An arginine ends the chain of the Halomonas universal stress protein, just beyond a largely hydrophobic β-strand. This strand and the nearby helices and loops form the target site for a 67-residue minibinder. All structures and effects on binding described here are computed predictions, not measurements.

Target sequence: MFNQILIPIDLAHQKHLARLRESARLLVGGGGSITLLYVDSKTVHKEALMTQLGESQFAEHEREAQAQLQRLSSSLQLENVTMNVVIREGTAHDQILEHADEIGADAILMMASRPGLADYFIGSTAERVVRHAGCSVFVIR

Starting binder: MDFKKIAKLASEILEEAANNPKVRPNAFIIDDDSVTEIYKYENLFLNIVRDADGKVESVSIEFYDDD

Structure prediction before any mutation:
């Protein structure tokens, strides 16, 4: 059982949500915390979009991301578990590792893409997190 | 690292894990029918894939750069 679980979220691809929810339920201890982290890793693309589309449309995009993350938090709510949502900007694996250290996470629970049978690849973000994390890492494929 | 050295390291880690509850994986990859246990040793990862019954299906070693 873990007390502080960090769950990086890919808002564009929310597959395997049932497996993620069940994994979180099995890993978190009563009185523990789950932090959902969305990393907006399109900083360069994001700046270009603000220049082309204006601040009003960009602000709506961020509100939509916040709303999606909050809905996921509500769907993952467990009895006696504190839920937190956080949005960061930058390189996904850097922000995941940094935030895990900041909150004192004792586990990182993340989803990986399945690129195919021959590849065994869990994704560059997950691979880098596994490589550098100071806590337990669980990767759901 | 050559294949003989890899096989020896994997055998030692599997033996230690079976006999020492303090030897635990640093990470887990969860698939439908298997779990991959990842042990970090200096600049390498030892990956041990276990089936649903816990039997070792495969072992691999990955090296990574510290930079």
């Amino acid at each position: 059982m873990f007390n502080q679980i960090l769950i990086p979220i890919d808002l564009a691809h929310q597959k395997h949500l049932a497996r993620l929810r069940e994994s979180a339920r099995l890993l978190v201890g009563g009185g523990g915390s789950i932090t959902l982290l969305y990393v907006d890793s399109k900083t360069v693309h994001k700046e270009a979009l603000m220049t082309q589309l204006g601040e009003s449309q960009f602000a709506e995009h961020e509100r939509e991301a916040q709303a999606q993350l909050q809905r996921l938090s509500s769907s993952l709510q467990l009895e006696n578990v504190t839920m937190n949502v956080v949005i960061r900007e930058g390189t996904a694996h850097d922000q995941i590792l940094e935030h895990a250290d900041e909150i004192g996470a004792d586990a990182i629970l993340m989803m990986a893409s399945r690129p195919g049978l021959a590849d065994y690849f869990i994704g560059s973000t997950a691979e880098r997190v596994v490589r550098h994390a100071g806590c337990s890492v669980f990767v759901i494929r | 690292m050559d294949f003989k050295k890899i096989a020896k390291l994997a055998s030692e880690i599997l033996e230690e894990a079976a006999n020492n509850p303090k030897v635990r994986p640093n990470a887990f990859i969860i698939d439908d029918d298997s779990v991959t246990e990842i042990y970090k040793y200096e600049n390498l990862f030892l990956n041990i894939v276990r089936d649903a019954d816990g039997k070792v299906e495969s072992v691999s070693i990955e090296f990574y750069d510290d930079d």

The binder's first strand pairs with the target strand through backbone hydrogen bonds from N26, F28 and I30 to target V137, V139 and R141. Farther across the binder's sheet, F45 lies against target V130 and R131 in a helix. Throughout, target residues are labelled as such, and all others belong to the binder.

## Candidate 1: A27V, D31Y

A27, in the first strand, rests against target V130 and V137, while loop residue D31 forms a salt bridge with target R141. The mutation set is predicted to underperform the running best, here the starting design. No reliable pose emerges, so the new contacts are unknown. Crowding by either larger side chain could contribute.

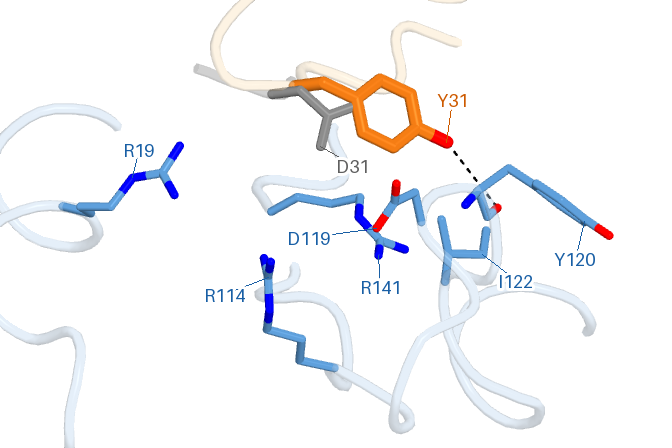
D31Y is shown near target R19, R114 and R141, with the old side chain gray, the new one orange and target residues blue. Dashes in these pictures mark polar contacts in a single prediction; the description keeps to bonds found in a majority of the models.

## Candidate 2: D31Q, F45L

These mutations replace the acid paired with target R141 and the third-strand ring lying on target V130 and R131. The binder bearing them is expected to stick about as well as the running best, and neither is kept. Q31 still touches target R141 without the salt bridge, and L45 only grazes target R131. Two changes may compensate: Y64 gains a hydrogen bond to the backbone of target R131, and E62 no longer sits near the like charge of target E127.

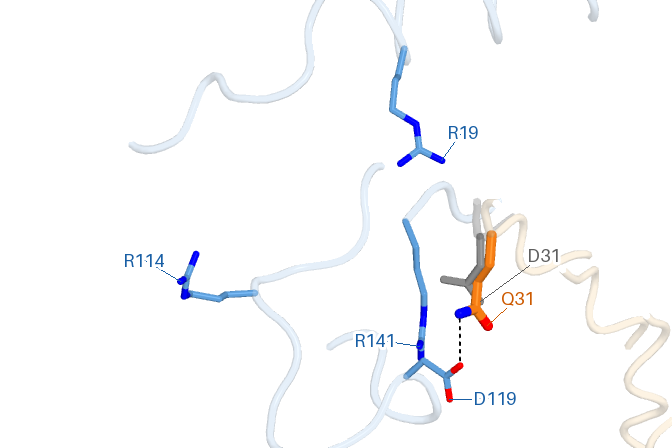
D31Q is shown with target R19, R114, D119 and R141.

## Candidate 3: Y41M

Y41 lies in a loop and has no persistent target contact. Y41M leaves the binder's predicted hold tighter and is carried forward.

M41 makes no steady contact either. Elsewhere, backbone hydrogen bonds appear from I30 to target R19 and from D65 to target R131, while I30, I38 and K40 lose contacts with target I140, V130 and A133, respectively. The effect is presumably indirect, perhaps an adjustment in how the sheet sits.

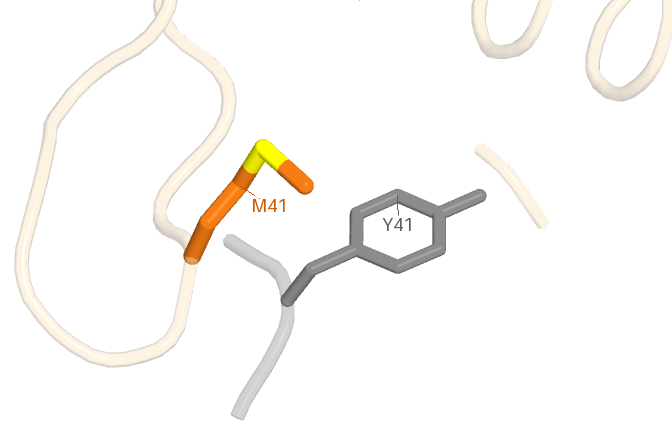
Y41M is shown with no target residue close enough to draw.

## Candidate 4: I29V

I29, in the pairing strand, touches target I122 and R141. With this side chain shortened by one carbon, computed affinity holds about steady, and the running best stands. V29 keeps both contacts and adds target V139, while K40 gains a hydrogen bond to the backbone of target R131. Both side chains are hydrophobic and β-branched, which probably lets either serve in this strand.

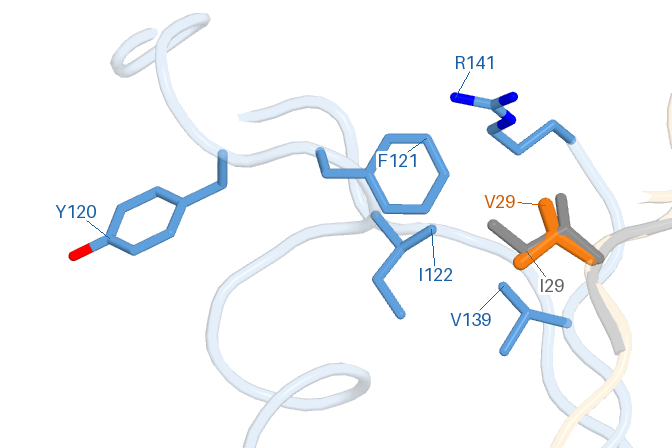
I29V is shown among target Y120, F121, I122, V139 and R141.

## Candidate 5: D31N, F45Y

D31 pairs with target R141, and F45 now lies against target E127, V130 and R131. With both mutated, the binder is expected to bind less tightly and is set aside. Its placement is too uncertain to assign contacts. Because candidate 2 tolerates losing the charge at 31, suspicion falls on the added hydroxyl near hydrophobic target V130, although neither mutation is isolated.

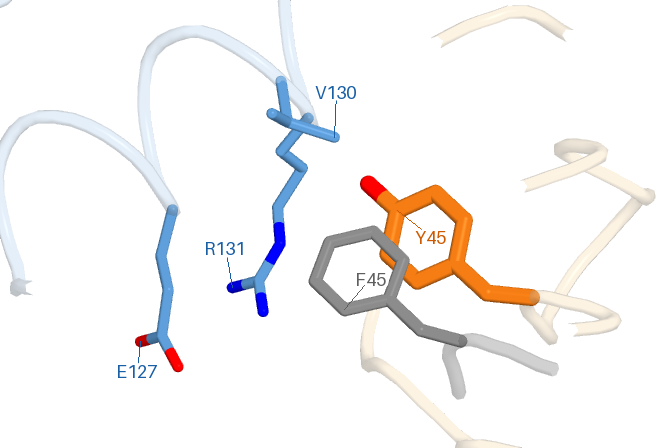
F45Y is shown beside target E127, V130 and R131.

## Candidate 6: I30K, D32Q

I30 hydrogen-bonds through its backbone to target R19, V139 and R141, and loop residue D32 forms a salt bridge with target R19. This pair is predicted to underperform the running best by a wide margin and is dropped. There is no dependable pose to inspect. Removing an acid and adding a lysine near two target arginines plausibly turns attraction into repulsion.

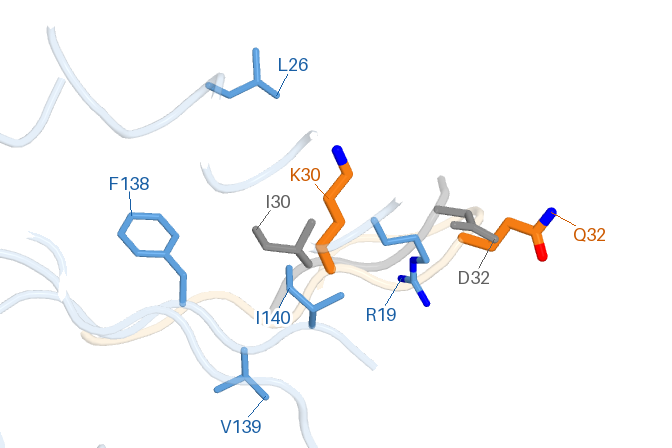
I30K and D32Q are shown with target R19, L26, F138, V139 and I140.

## Candidate 7: K4E, D65E

K4, in the binder's helix, has no steady target contact, while loop residue D65 makes a backbone hydrogen bond to target R131. The binder bearing both glutamates is modelled to stick better and becomes the running best.

E4 still does not engage the target, E65 preserves the hydrogen bond, and I30 gains contact with target F138. A more negative binder may suit this arginine-rich site, but neither mutation can take the credit alone.

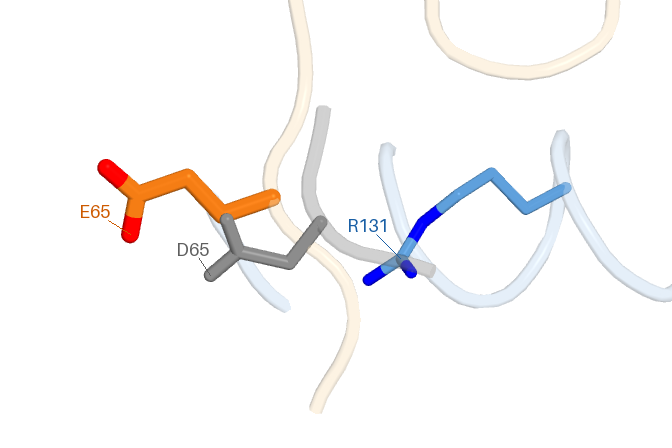
D65E is shown next to target R131.

## Candidate 8: F28M, D32P

F28 pairs with the backbone of target V137 and V139 and leans on target F138, while D32 bridges to target R19. The mutations leave the predicted hold looser and are not kept.

M28 retains the contacts of F28, but P32 only brushes target R19 and R141. I30 loses target R19 and F138 and touches target I140 instead. The missing salt bridge and proline's constraint on the loop are likely contributors, though the lost aromatic ring may also matter.

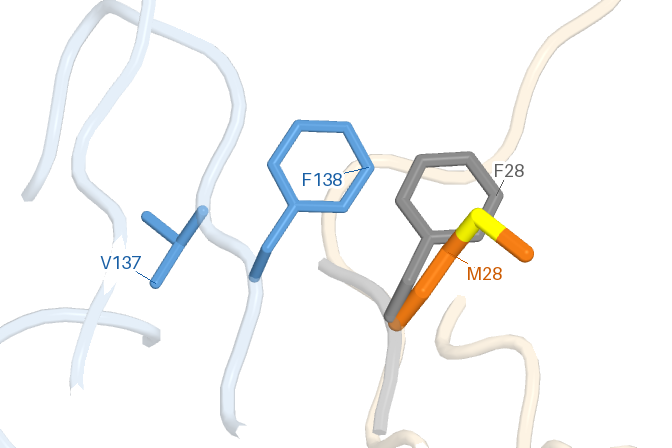
F28M is shown against target V137 and F138.

## Candidate 9: N47Y

N47, in the third strand, touches the target loop residue F121. When it becomes tyrosine, computed affinity falls, so asparagine stays. Y47 finds no stable partner, and nearby F45 loses target F121 and E127, despite gains elsewhere such as I38 against target V130. The larger ring seems to disturb the fit around the target loop.

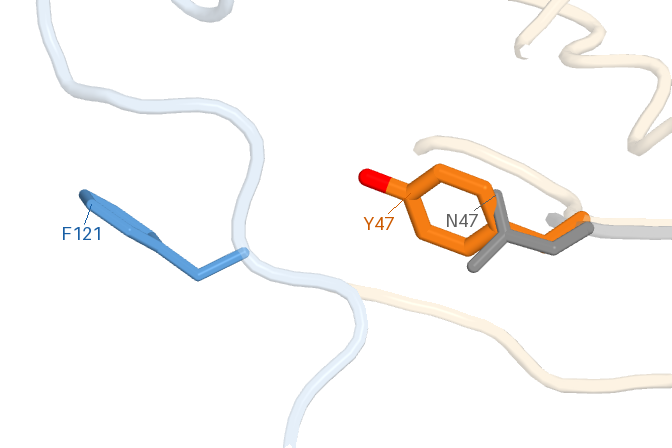
N47Y is shown with target F121.

## Candidate 10: F28L, K40I

F28 lies against target F138 within the strand pairing, and second-strand K40 rests on target R131. With these mutations, the binder is expected to bind far less tightly and is discarded. No trustworthy pose is available to explain why. Leucine offers less flat packing surface and isoleucine cannot make lysine's side-chain hydrogen bonds, so either could be responsible.

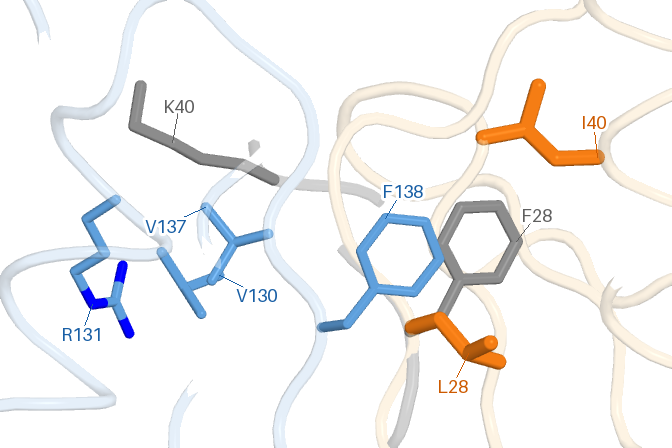
F28L and K40I are shown with target V130, R131, V137 and F138.

## Candidate 11: E62K, F63P

In the fourth strand, E62 touches target F121, and F63 has no lasting target contact. This set is predicted to outperform the running best by a large margin, and both mutations are carried forward.

K62 keeps the contact with target F121 and adds a salt bridge to target E127, whereas P63 makes no steady contact. Charge reversal is the likeliest explanation, since lysine can lay its aliphatic stem against a ring while its amine meets an acid. A contribution from proline to backbone shape cannot be excluded.

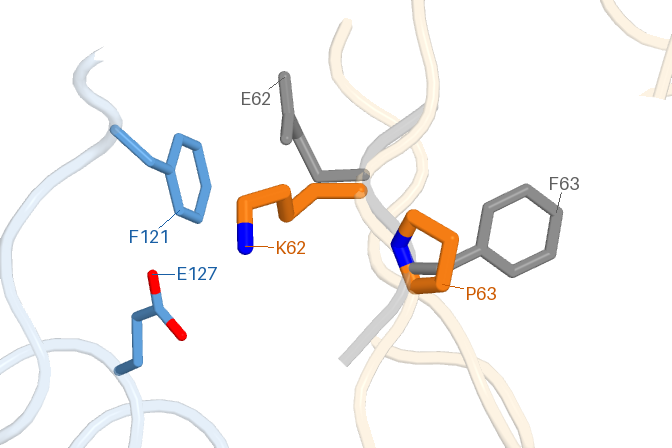
E62K and F63P are shown with target F121 and E127.

## Candidate 12: D66E

D66, in the binder's acidic tail, only skims target R131. The binder bearing D66E is expected to stick about as well as the running best, which is retained. E66 is just as peripheral, and D67 loses a hydrogen bond to target H132. Keeping the same charge at a marginal position probably changes little.

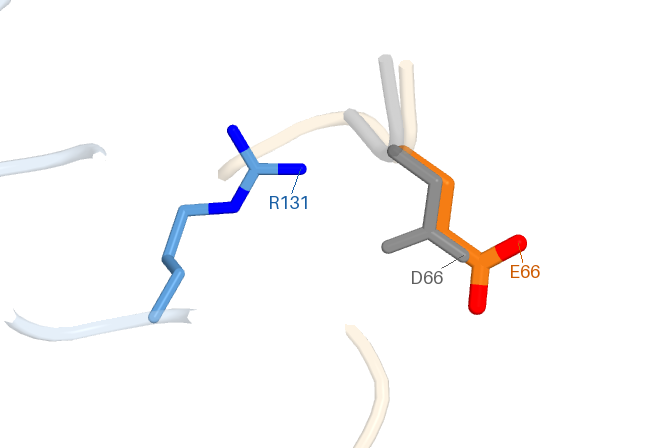
D66E is shown near target R131.

## Candidate 13: N47Y

N47 still touches target F121, and its mutation now recurs in a binder carrying K62 and P63. N47Y leaves the modelled hold looser and is again dropped.

This time Y47 reaches target Y120, and D31 gains a salt bridge to target R114. However, I29 loses target F121, and I30 loses target R19 and F138. In both backgrounds tyrosine gives up target F121, suggesting that the smaller residue fits this spot better.

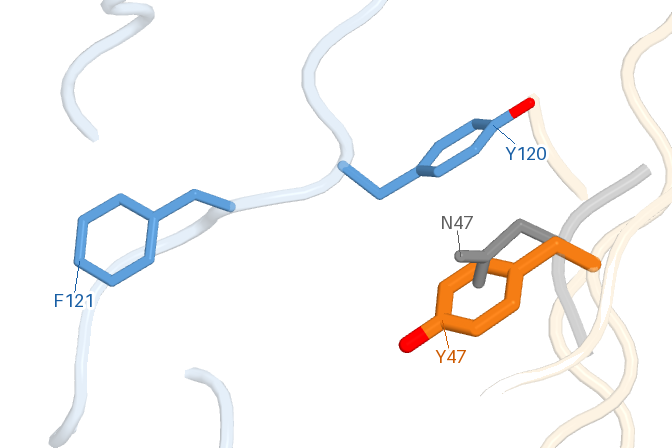
N47Y is shown with target Y120 and F121.

## Candidate 14: Y64F

Loop residue Y64 lies against target R131. With its hydroxyl removed, predicted affinity holds roughly steady, and the running best is unchanged. F64 maintains the contact, although D67 loses its hydrogen bond to target H132. The ring appears sufficient for packing against the arginine.

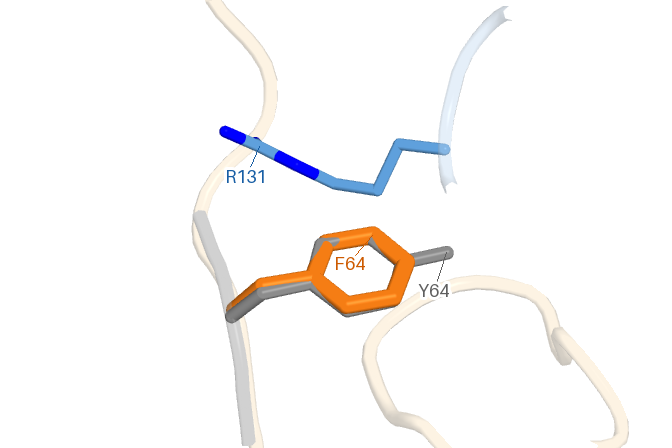
Y64F is shown beside target R131.

## Candidate 15: A27V, F45W

A27 sits against target V130 and V137, and F45 spans target F121, E127, V130 and R131. With both enlarged, the binder is expected to bind far less tightly, and neither mutation is kept.

V27 retains only target V130, and W45 only target V130 and R131. I29 and N47 also lose target F121. Added bulk probably holds the sheet away from the target, though the two effects cannot be separated.

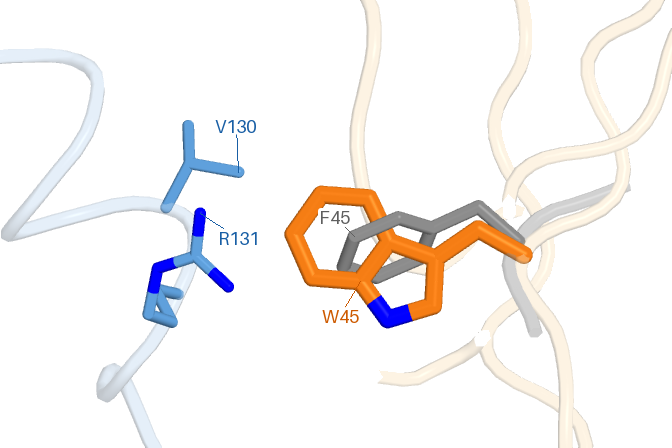
F45W is shown with target V130 and R131, with the old binder laid onto the new pose.

## Candidate 16: A27L, D67L

A27 contacts target V130 and V137. The terminal D67 forms salt bridges with target R128 and R131 and a hydrogen bond with target H132. The two leucines are predicted to fall far short of the running best and are rejected.

The pose shifts, with L27 additionally reaching target I122 and V139 while I29 and F45 lose target F121. L67 makes only glancing contacts. Lost charge pairing and displacement by the bulkier L27 are both plausible causes.

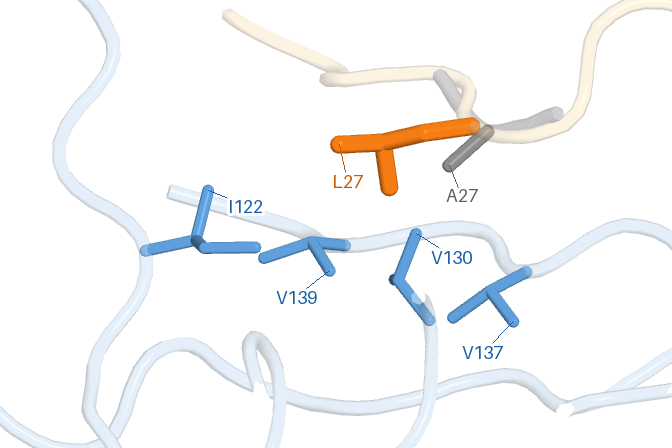
A27L is shown among target I122, V130, V137 and V139.

## Candidate 17: A7F

A7 lies in the binder's helix without a steady target contact. When it becomes phenylalanine, computed affinity falls, and alanine is retained. F7 does not engage the target either, and I30 loses target F138. The contacts explain little, although a large ring might disturb the binder's own packing.

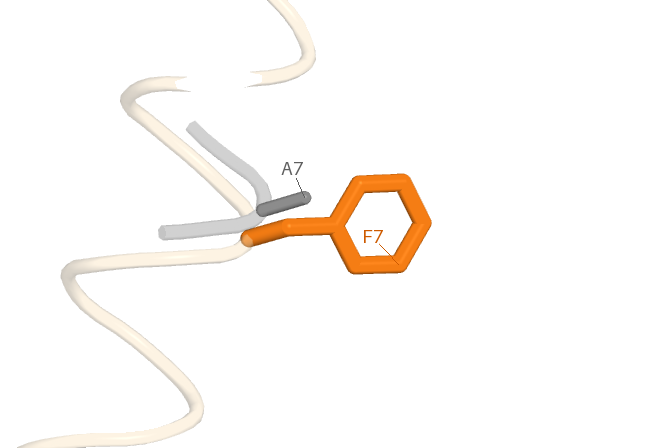
A7F is shown with no target residue near enough to draw.

## The resulting design

The best design overall is candidate 11, which carries K4E, Y41M, E62K, F63P and D65E. Its interface is modelled with confidence, and it is predicted to bind far better than the starting design.

Final binder: MDFEKIAKLASEILEEAANNPKVRPNAFIIDDDSVTEIYKMENLFLNIVRDADGKVESVSIKPYEDD

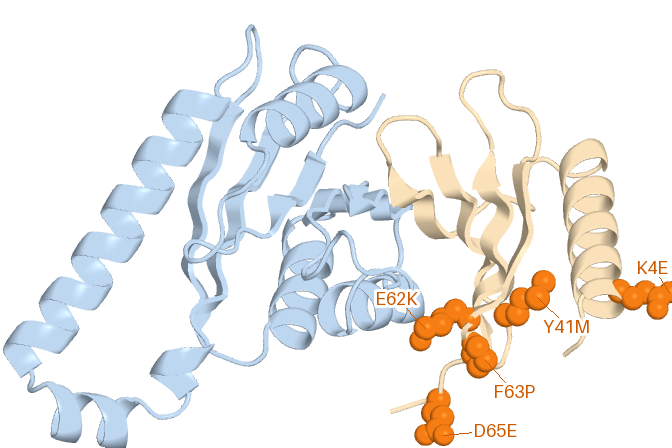
The final complex is shown with the target pale blue, the binder pale orange and side chains that differ from the start as orange spheres.

## What the target wants

The predictions favor a binder strand at positions 26 to 30 that pairs with the target's last strand. It carries a small alanine at 27, phenylalanine at 28, isoleucine or valine at 29 and a hydrophobic residue at 30. Nearby, F45 and a compact N47 meet target F121, and either tyrosine or phenylalanine at 64 covers target R131.

Around this core, the predictions favor matched charges: acids at 32 and 67 for target R19, R128 and R131, and lysine at 62 for target E127. The salt bridge from D31 appears more dispensable, while M41 suggests that positions without direct contact also count.

The clearest things to avoid are tyrosine at 47 and phenylalanine at 7. Enlarging 27 or 45, replacing F28 or K40, placing lysine at 30 and removing the acid at 32 or 67 also accompany weaker predicted binding, though that evidence comes only from paired mutations.